Designing a nanobody against a non-heme iron oxygenase ferredoxin subunit

The target is the ferredoxin subunit of a non-heme iron oxygenase from Pseudomonadota. Its binding site is a largely acidic surface made of strands, a helix and neighbouring loops.

Target sequence: MSAWTDIGAAADLADSARLLAEIDGYYLQCVQVGGDLYAFEDRCTHDDAPLDDAEIEGREIICPRHGSRFCLRTGAALTPPAYEPLRIFEVRQHGDRIEVRAP

The binder is a 124-residue nanobody that starts as: EVQVVESGGGLVQPGGSLRLSCAASGFGSNTFISRMAWYRQAPGNQHERVAIIYIGGSTDYRDSVKGRFTISRDNAKNTGYLQMNSLKSEDTAVYYCATLVLRRGRYLIAKKYWGQGTQVTVSS

Predicted structure:
């Protein structure tokens, strides 16, 4: 059974900063876009490229290696060459902390 | 506050070479450059990542520049470099340095900082 893990302060997501964490062997990042929190595995499913420097446009993250786009909410691969979704983590703000949980 | 400044752009003939520099400054305690990357943007196009170098020295390149461009970094000077050889007209763009800066603590905070860009023009 997964437990909530504190990965940082909500204030630390200001100005497009990201929280990076490792949980249960997964490297993940957490971002805030338009007041909504998203947490996902920091790995492009096409070729395992890290996504921690990837650009975010709207609610999509764009792998800089080959341009695959993923939906931040669902993880869905939206454009080739990726077709497998990102692993999504549950995320919440609890007080002034950001917490995540493996699905 | 972290600042990033590019230099070294210019006009060059096809087949020529340029070396771009990226100087980063303004770091606080417990912060470091985890990655340095070069992006480029031609008019009317979205920017694209050309090369990235990680703190451990590993690199990755866009296929169209592989074998022609070499990224490197000098961690003591917080400076990165892009050596561009065998330049082609399609390499014409504004080149931007981006640095991913991490702050250590109980957890990691990552923030990306961009320079203002340096123009590279490859033409006869």
């Amino acid at each position: 059974m997964s437990a909530w893990t504190d990965i940082g302060a909500a204030a630390d997501l200001a100005d497009s900063a990201r929280l990076l964490a490792e949980i249960d062997g997964y490297y993940l990042q957490c971002v805030q876009v338009g007041g909504d929190l998203y947490a996902f595995e920091d790995r492009c499913t096409h070729d395992d490229a890290p996504l921690d420097d990837a650009e975010i446009e709207g609610r999509e993250i764009i792998c800089p290696r080959h341009g695959s786009r993923f939906c931040l909410r669902t993880g869905a691969a939206l454009t080739p060459p990726a077709y497998e979704p990102l692993r999504i983590f549950e995320v919440r703000q609890h007080g002034d902390r950001i917490e995540v949980r493996a699905p | 506050e972290v600042q990033v400044v590019e230099s070294g752009g210019g006009l060059v003939q096809p087949g020529g070479s340029l070396r771009l520099s990226c100087a980063a400054s303004g770091f606080g305690s417990n912060t470091f450059i985890s990655r340095m990357a070069w992006y480029r943007q031609a008019p009317g196009n979205q920017h694209e990542r050309v090369a990235i170098i990680y703190i451990g020295g590993s690199t990755d390149y866009r296929d169209s520049v592989k074998g022609r461009f070499t990224i490197s970094r000098d961690n003591a000077k917080n400076t990165g470099y892009l050596q561009m050889n065998s330049l082609k007209s399609e390499d014409t763009a504004v080149y931007y340095c981006a640095t991913l800066v991490l702050r250590r603590g109980r957890y990691l905070i990552a923030k990306k900082y961009w320079g203002q860009g340096t123009q590279v023009t490859v033409s006869s």

Residues are numbered sequentially along each chain, not by an antibody scheme. All structures and outcomes here are computed, and none has been measured experimentally.

In the starting model, the binder's CDR3 loop lies along a target strand, with binder L108 and A110 forming backbone hydrogen bonds to target L20 and R18. Salt bridges link binder R35, R49, D60, R103 and K112 to target D52, D53, R65, D12 and E55, respectively. Each trial mutates the best design so far and is compared with it, and only improvements are carried forward.

1. Q: If we swap in L108G, is the binder predicted to hold the target any differently? A: Yes, its predicted hold weakens. This CDR3 position keeps its backbone hydrogen bond to target L20, but binder Y107 loses its hydrogen bond and packing with target D12. Binder K111 gains contacts with target D15 and A17, evidently without compensating. Glycine may make the loop too flexible to lie steadily along the target strand.

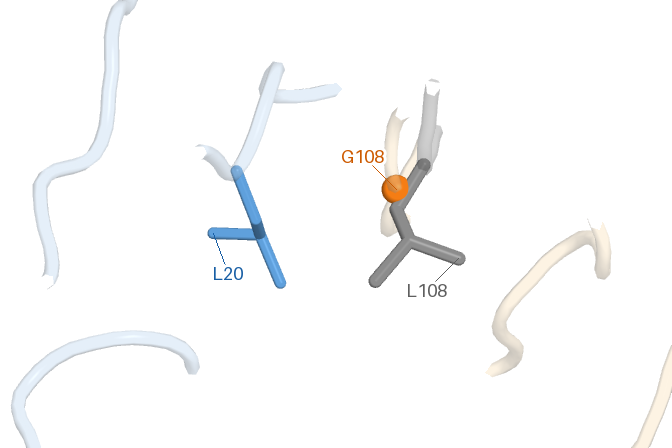
L108G beside target L20, with the old side chain in gray, the new in orange and target residues in blue. In every panel, a dashed line is a polar contact in that particular model; the text counts only contacts that most of the models share.

2. Q: Is G28T a neutral mutation as far as predicted binding goes? A: Yes, it is essentially neutral in the model. Neither glycine nor threonine at this CDR1 position makes lasting contact with the target, which probably explains the indifference. G28 stays.

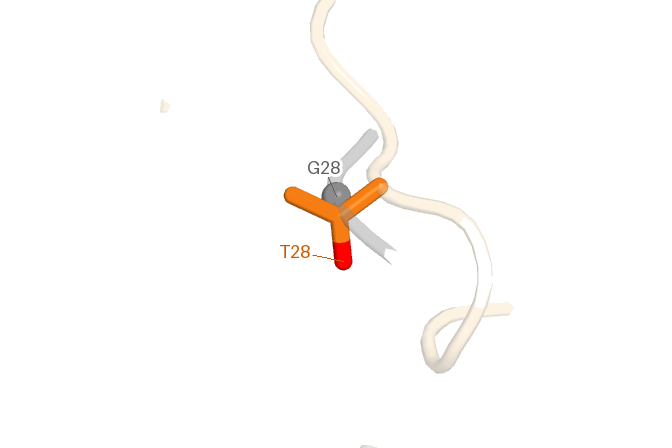
G28T, with no target residue near enough to be drawn.

3. Q: Does I109T cost us anything in predicted binding? A: Yes, the predicted loss is large. In CDR3, I109 rests against D12 of the target helix, whereas the threonine variant cannot be placed reliably on the target. There are no new contacts to interpret, but threonine may offer too little reach and hydrocarbon surface for this spot.

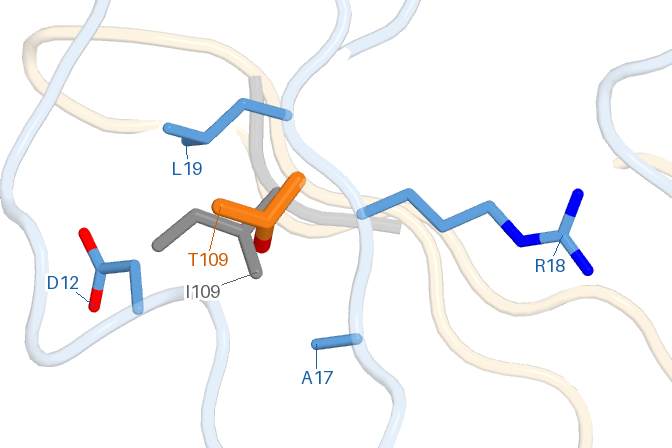
I109T with target D12, A17, R18 and L19.

4. Q: How would you characterise the impact of K111Y on the bound state? A: The modelled bound state is destabilised. The CDR3 lysine lies against target D15, while tyrosine leans on target A17 instead, and binder W114 picks up a contact with target E55. A positive side chain probably suits the acidic D15 better than a neutral ring does.

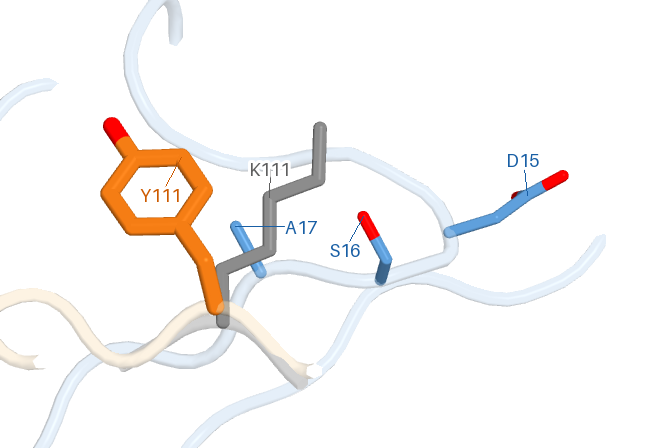
K111Y with target D15, S16 and A17.

5. Q: With L100G swapped in, is the binder expected to hold on any differently? A: Not really; the predicted hold is much as before. Removing this CDR3 side chain ends its contact with target D52. Binder Y54 also leaves target P50, while binder K112 settles against target D53. The leucine contact appears dispensable, but the mutation brings no gain and L100 stays.

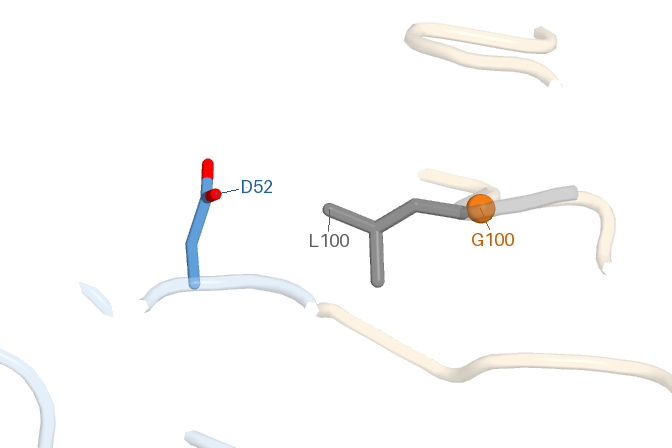
L100G with target D52.

6. Q: Are Y54W, L100K and R106K together neutral for predicted binding? A: No, they are predicted to be severely detrimental. Beforehand, Y54 in CDR2 touches target P50, L100 touches target D52, and R106 in CDR3 has no steady partner. Afterwards, no dependable binding arrangement emerges. A lysine near target D52 and D53 looks attractive on charge alone, but its effect cannot be separated from those of the bulkier tryptophan and R106K.

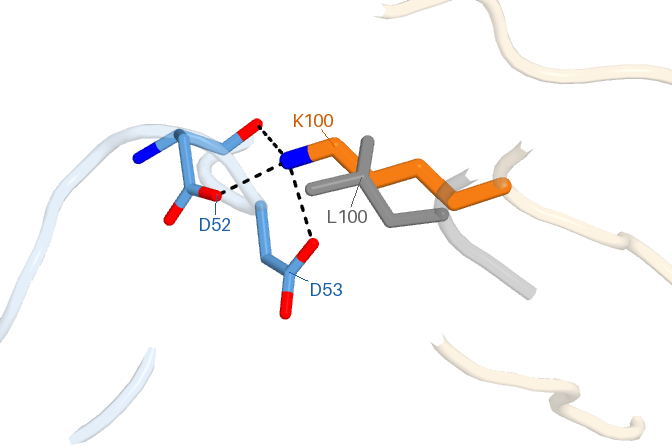
L100K with target D52 and D53.

7. Q: Does pairing L108R with A110V cost us any predicted binding? A: No, predicted binding improves. Both CDR3 positions keep their backbone hydrogen bonds and add side-chain contact: R108 lies against target L20, and V110 touches target R18 as well as L20. Elsewhere, binder Y39 gains a hydrogen bond to the backbone of target D53, binder K111 reaches target A17, binder Y107 trades target D12 for D6, and binder Y54 leaves target P50. Fuller coverage of the strand and extra positive charge near an acidic surface may both help. The pair is carried forward.

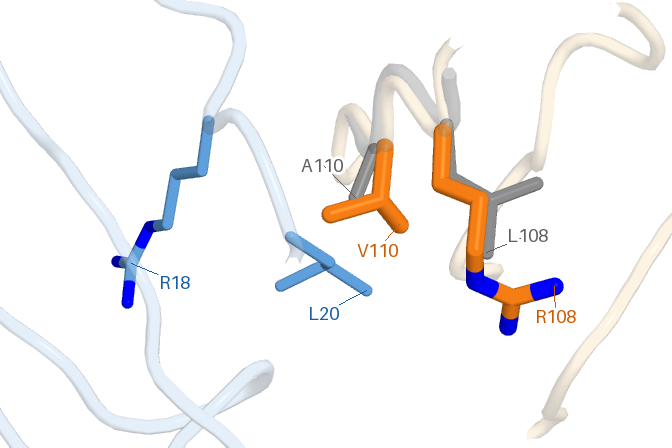
L108R and A110V with target R18 and L20.

8. Q: What is the impact of Y54F on the bound state? A: The computed bound state is about as stable as before. In the best design so far, binder Y54 only grazes target P50, and phenylalanine makes no persistent contact. The tyrosine hydroxyl seems to contribute little at this edge of the interface, and the mutation is not kept.

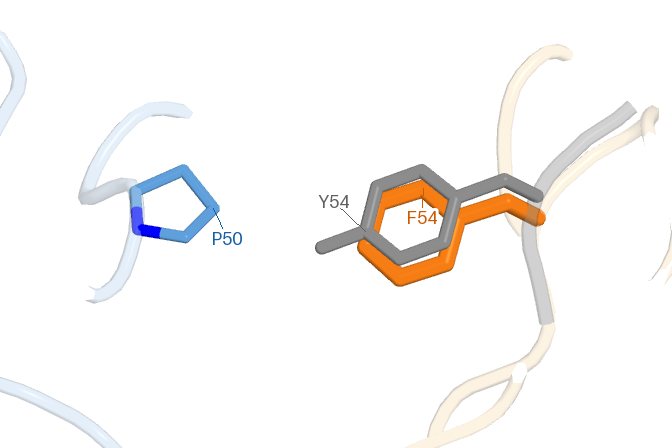
Y54F with target P50.

9. Q: If we swap in R108M, I109Q and V110M, does the predicted hold change? A: Yes, it is predicted to be far weaker. The backbone hydrogen bonds to the target strand survive, but M108 loses arginine's packing against target L20. Q109 exchanges target L19 for A17 and adds a hydrogen bond to the backbone of target D12, while M110 extends past target R18 and L20 to D52. Lost charge at 108 or crowding at 110 could outweigh the added contacts, though the trial isolates neither.

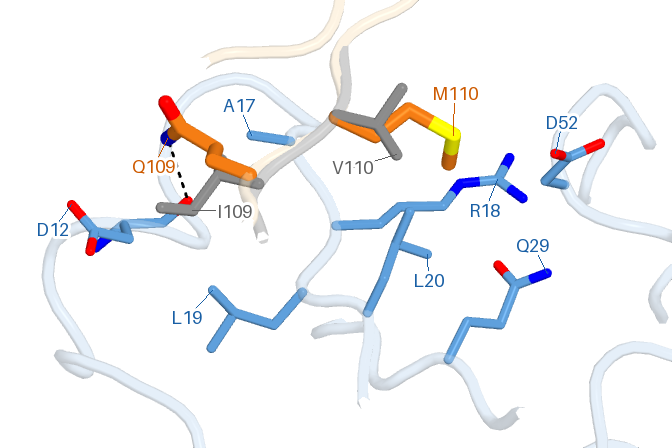
V110M and I109Q with target D12, A17, R18, L19, L20, Q29 and D52.

10. Q: Is D60Y with Y107D neutral as far as predicted binding goes? A: No, the pair is highly detrimental in the model. D60 in CDR2 forms a salt bridge with target R65, and Y107 in CDR3 covers target D6, I7, G8 and R97, hydrogen bonding to D6. The variant has no trustworthy placement. Either mutation could be responsible, since one removes a charge pair and the other replaces a broad ring with a carboxylate near the target's acidic D6.

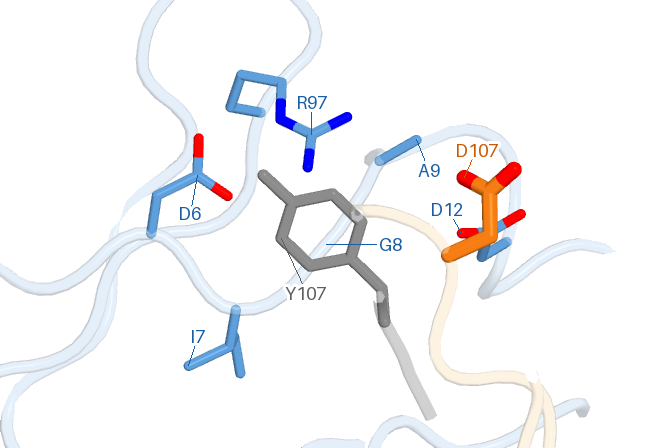
Y107D with target D6, I7, G8, A9, D12 and R97.

11. Q: Does I109R cost us anything in predicted binding? A: No, the design gains predicted binding. Isoleucine touches target D12 and L19, whereas arginine touches D12 and A17 and donates a hydrogen bond to the D12 backbone. Its long hydrocarbon stem plausibly supplies packing that threonine cannot, and its charged tip suits the acidic surroundings. Glutamine makes similar contacts in trial 9, but it lacks the charge and comes with other mutations. I109R is carried forward.

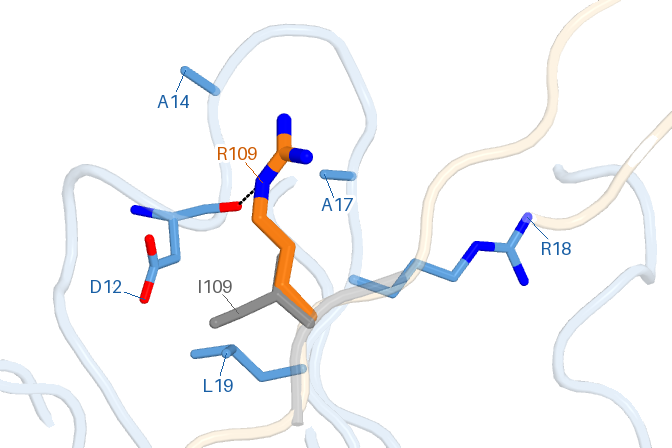
I109R with target D12, A14, A17, R18 and L19.

12. Q: How would you characterise the joint impact of R35S, I52V and Y107F on the bound state? A: The modelled bound state is stabilised. R35S removes a CDR1 salt bridge to target D52. Binder position 52 in CDR2 only brushes target D53 with either side chain, and F107 covers target D6, I7 and G8 just as tyrosine does. These contacts do not explain the gain, although they suggest that the salt bridge is not essential. All three mutations are carried forward.

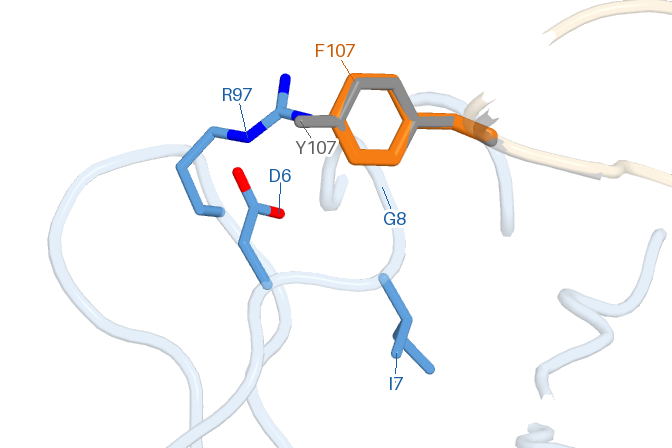
Y107F with target D6, I7, G8 and R97.

13. Q: With F107L and K112D swapped in, is the binder expected to hold on any differently? A: Yes, its predicted hold falls sharply. F107 covers target D6, I7 and G8, while K112 in CDR3 forms a salt bridge with target E55 and a hydrogen bond to the backbone of target D53. The variant finds no convincing position on the target. Aspartate would probably be repelled by this acidic loop, and leucine may cover the strand less well than a flat ring.

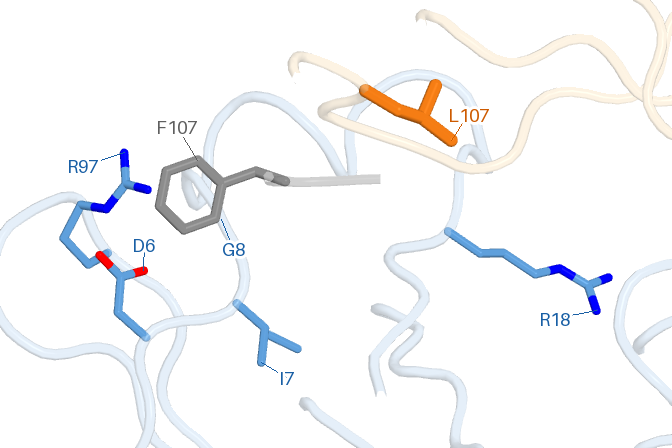
F107L, with the variant laid onto the earlier design's pose, beside target D6, I7, G8, R18 and R97.

14. Q: Is V110A neutral for predicted binding? A: Yes, predicted binding is about the same. Alanine keeps the backbone hydrogen bond to target R18 and the contact with target L20, but gives up packing against R18. Binder L102 now touches target L20, perhaps compensating, while binder K112 loses its packing with target D53. This hints that L108R matters more in trial 7, although the surrounding design has since changed. V110 stays.

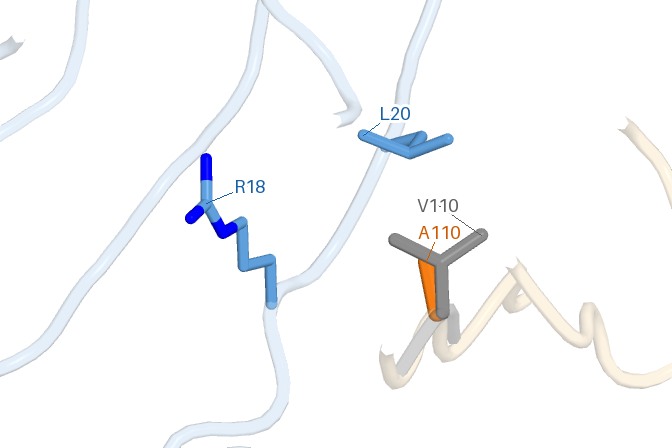
V110A with target R18 and L20.

15. Q: Do S29P, R103N and F107Y cost us any predicted binding? A: Yes, predicted binding drops. Position 29 in CDR1 has no steady target partner either way, and tyrosine at 107 touches the same target residues as phenylalanine. The visible loss is the salt bridge from R103 in CDR3 to target D12, which the shorter, neutral asparagine does not replace. That is a plausible cause, but the other mutations may contribute.

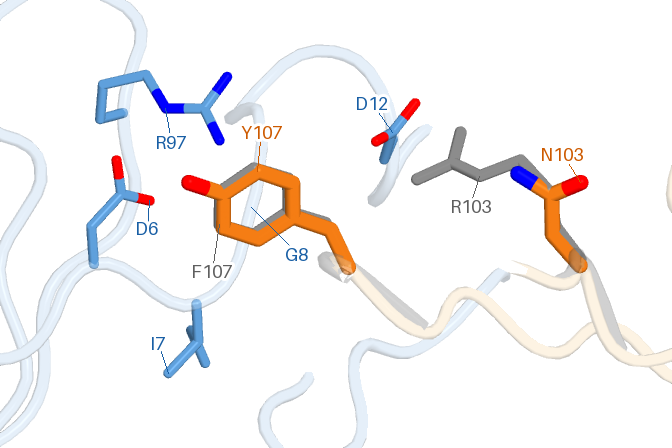
F107Y and R103N with target D6, I7, G8, D12 and R97.

16. Q: What do L100D, R103W and V110I together do to the bound state? A: They are predicted to destabilise it. D100 trades leucine's contact with target D52 for a place beside the like-charged D53, W103 loses the salt bridge to target D12, and I110 shifts packing from target R18 to D52. Binder D60 also loses its salt bridge to target R65, and binder R109 its hydrogen bond to target D12. Binder H47 and Y54 gain hydrogen bonds to target E55 and D53, but poorer charge matching probably outweighs them.

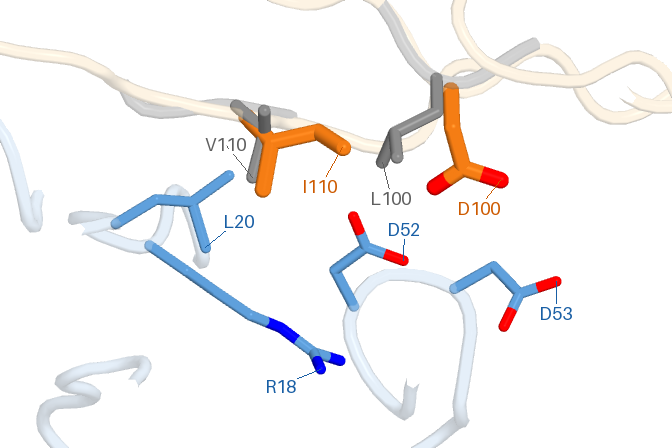
V110I and L100D with target R18, L20, D52 and D53.

17. Q: If we swap in F107Y, R108Q and K112Y, does the predicted hold change? A: Yes, it becomes far weaker in the model, and the binder sits differently. Position 107 leaves target D6, I7 and G8 for L20, A21, Y27 and D42, and Q108 forms backbone hydrogen bonds with target E22 as well as L20. Y112 abandons target D53 and E55 and merely skims the target's N-terminal residues. Removing two positive charges may release CDR3 from its earlier alignment, though no single mutation can be blamed.

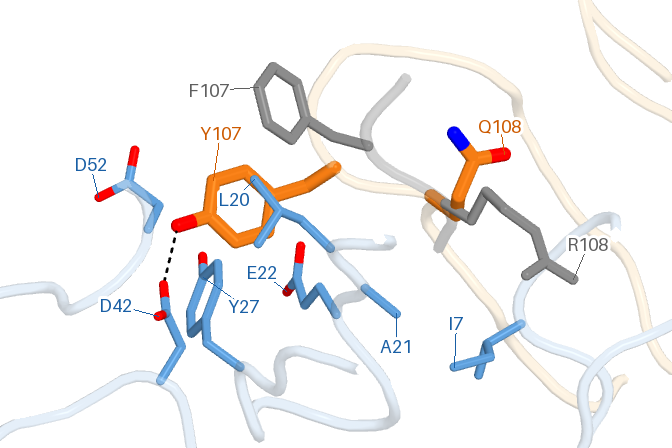
F107Y and R108Q, with the old binder laid onto the new pose, beside target I7, L20, A21, E22, Y27 and D42.

18. Q: Is V110W a neutral mutation as far as predicted binding goes? A: No, it is predicted to be very detrimental. Tryptophan retains valine's backbone hydrogen bond and its contacts with target R18 and L20, and also reaches target D52, so lost contacts do not explain the result. Crowding is a reasonable inference: alanine and valine fare alike, whereas methionine, isoleucine and tryptophan all reach D52 and all occur in poorer designs. Of those three, only tryptophan is tested alone.

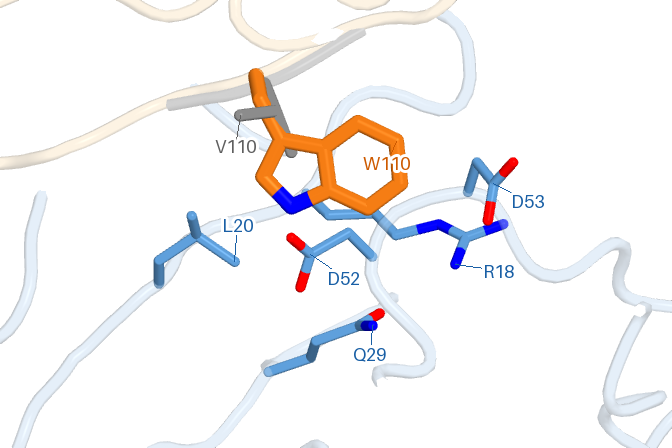
V110W with target R18, L20, Q29, D52 and D53.

19. Q: Do F107Y, V110A and K112R cost us anything in predicted binding? A: Yes, predicted binding weakens. Position 107 keeps its contacts, and A110 sheds packing against target R18, as it does harmlessly in trial 14. R112 still engages target D53, but loses the salt bridge to target E55 and comes near the positive target R18. Binder H47 gains a hydrogen bond to target E55, and binder L102 touches target L20. Arginine may place its charge less well than lysine, although F107Y cannot be ruled out.

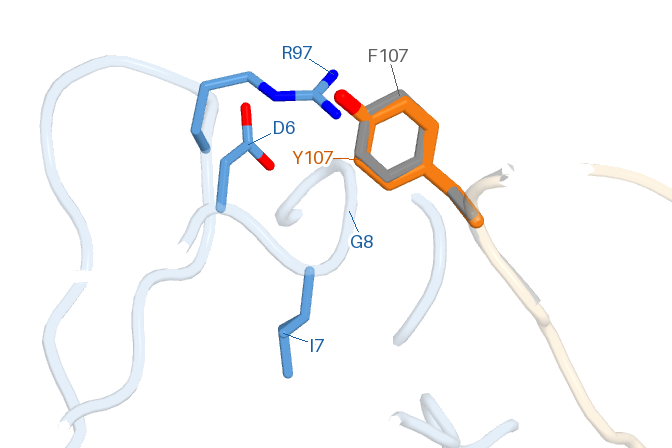
F107Y with target D6, I7, G8 and R97.

The best design overall comes from trial 12 and carries R35S, I52V, Y107F, L108R, I109R and A110V. It is predicted to bind far better than the starting design, and its interface is modelled with confidence.

Final sequence: EVQVVESGGGLVQPGGSLRLSCAASGFGSNTFISSMAWYRQAPGNQHERVAVIYIGGSTDYRDSVKGRFTISRDNAKNTGYLQMNSLKSEDTAVYYCATLVLRRGRFRRVKKYWGQGTQVTVSS

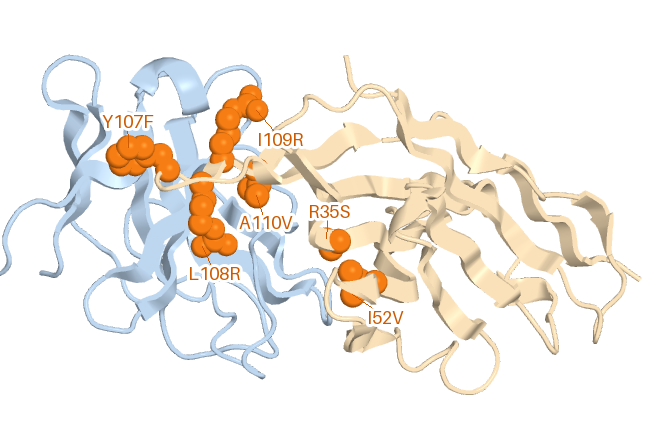
The whole final complex, with the target in pale blue, the binder in pale orange and side chains that differ from the start as orange spheres.

The predictions favor a binder whose CDR3 pairs with the target strand, through backbone hydrogen bonds from positions 108 and 110 to target L20 and R18. Along this stretch they favor arginine at 108 against target L20, arginine at 109 reaching target D12, and a small side chain, valine or alanine, at 110. An aromatic ring at 107 covers target D6, I7 and G8. The best design has phenylalanine there, but no trial changes that position alone.

Around this core, the predictions favor charges that complement the target: binder R103 with target D12, binder K111 beside target D15, and binder K112 with target D53 and E55. Binder R49 and D60 add salt bridges to target D53 and R65. Of these binder residues only K111 is mutated alone, and R49 is untested. The contacts of binder R35, Y54 and L100 appear less important.

The clearest things to avoid in the binder are glycine at 108, threonine at 109, tryptophan at 110 and tyrosine at 111, each of which weakens predicted binding by itself. The combined mutations also argue against other large side chains at 110, against replacing R103 or K112, and against acidic residues at 100, 107 or 112, where they would face the target's own negative charges.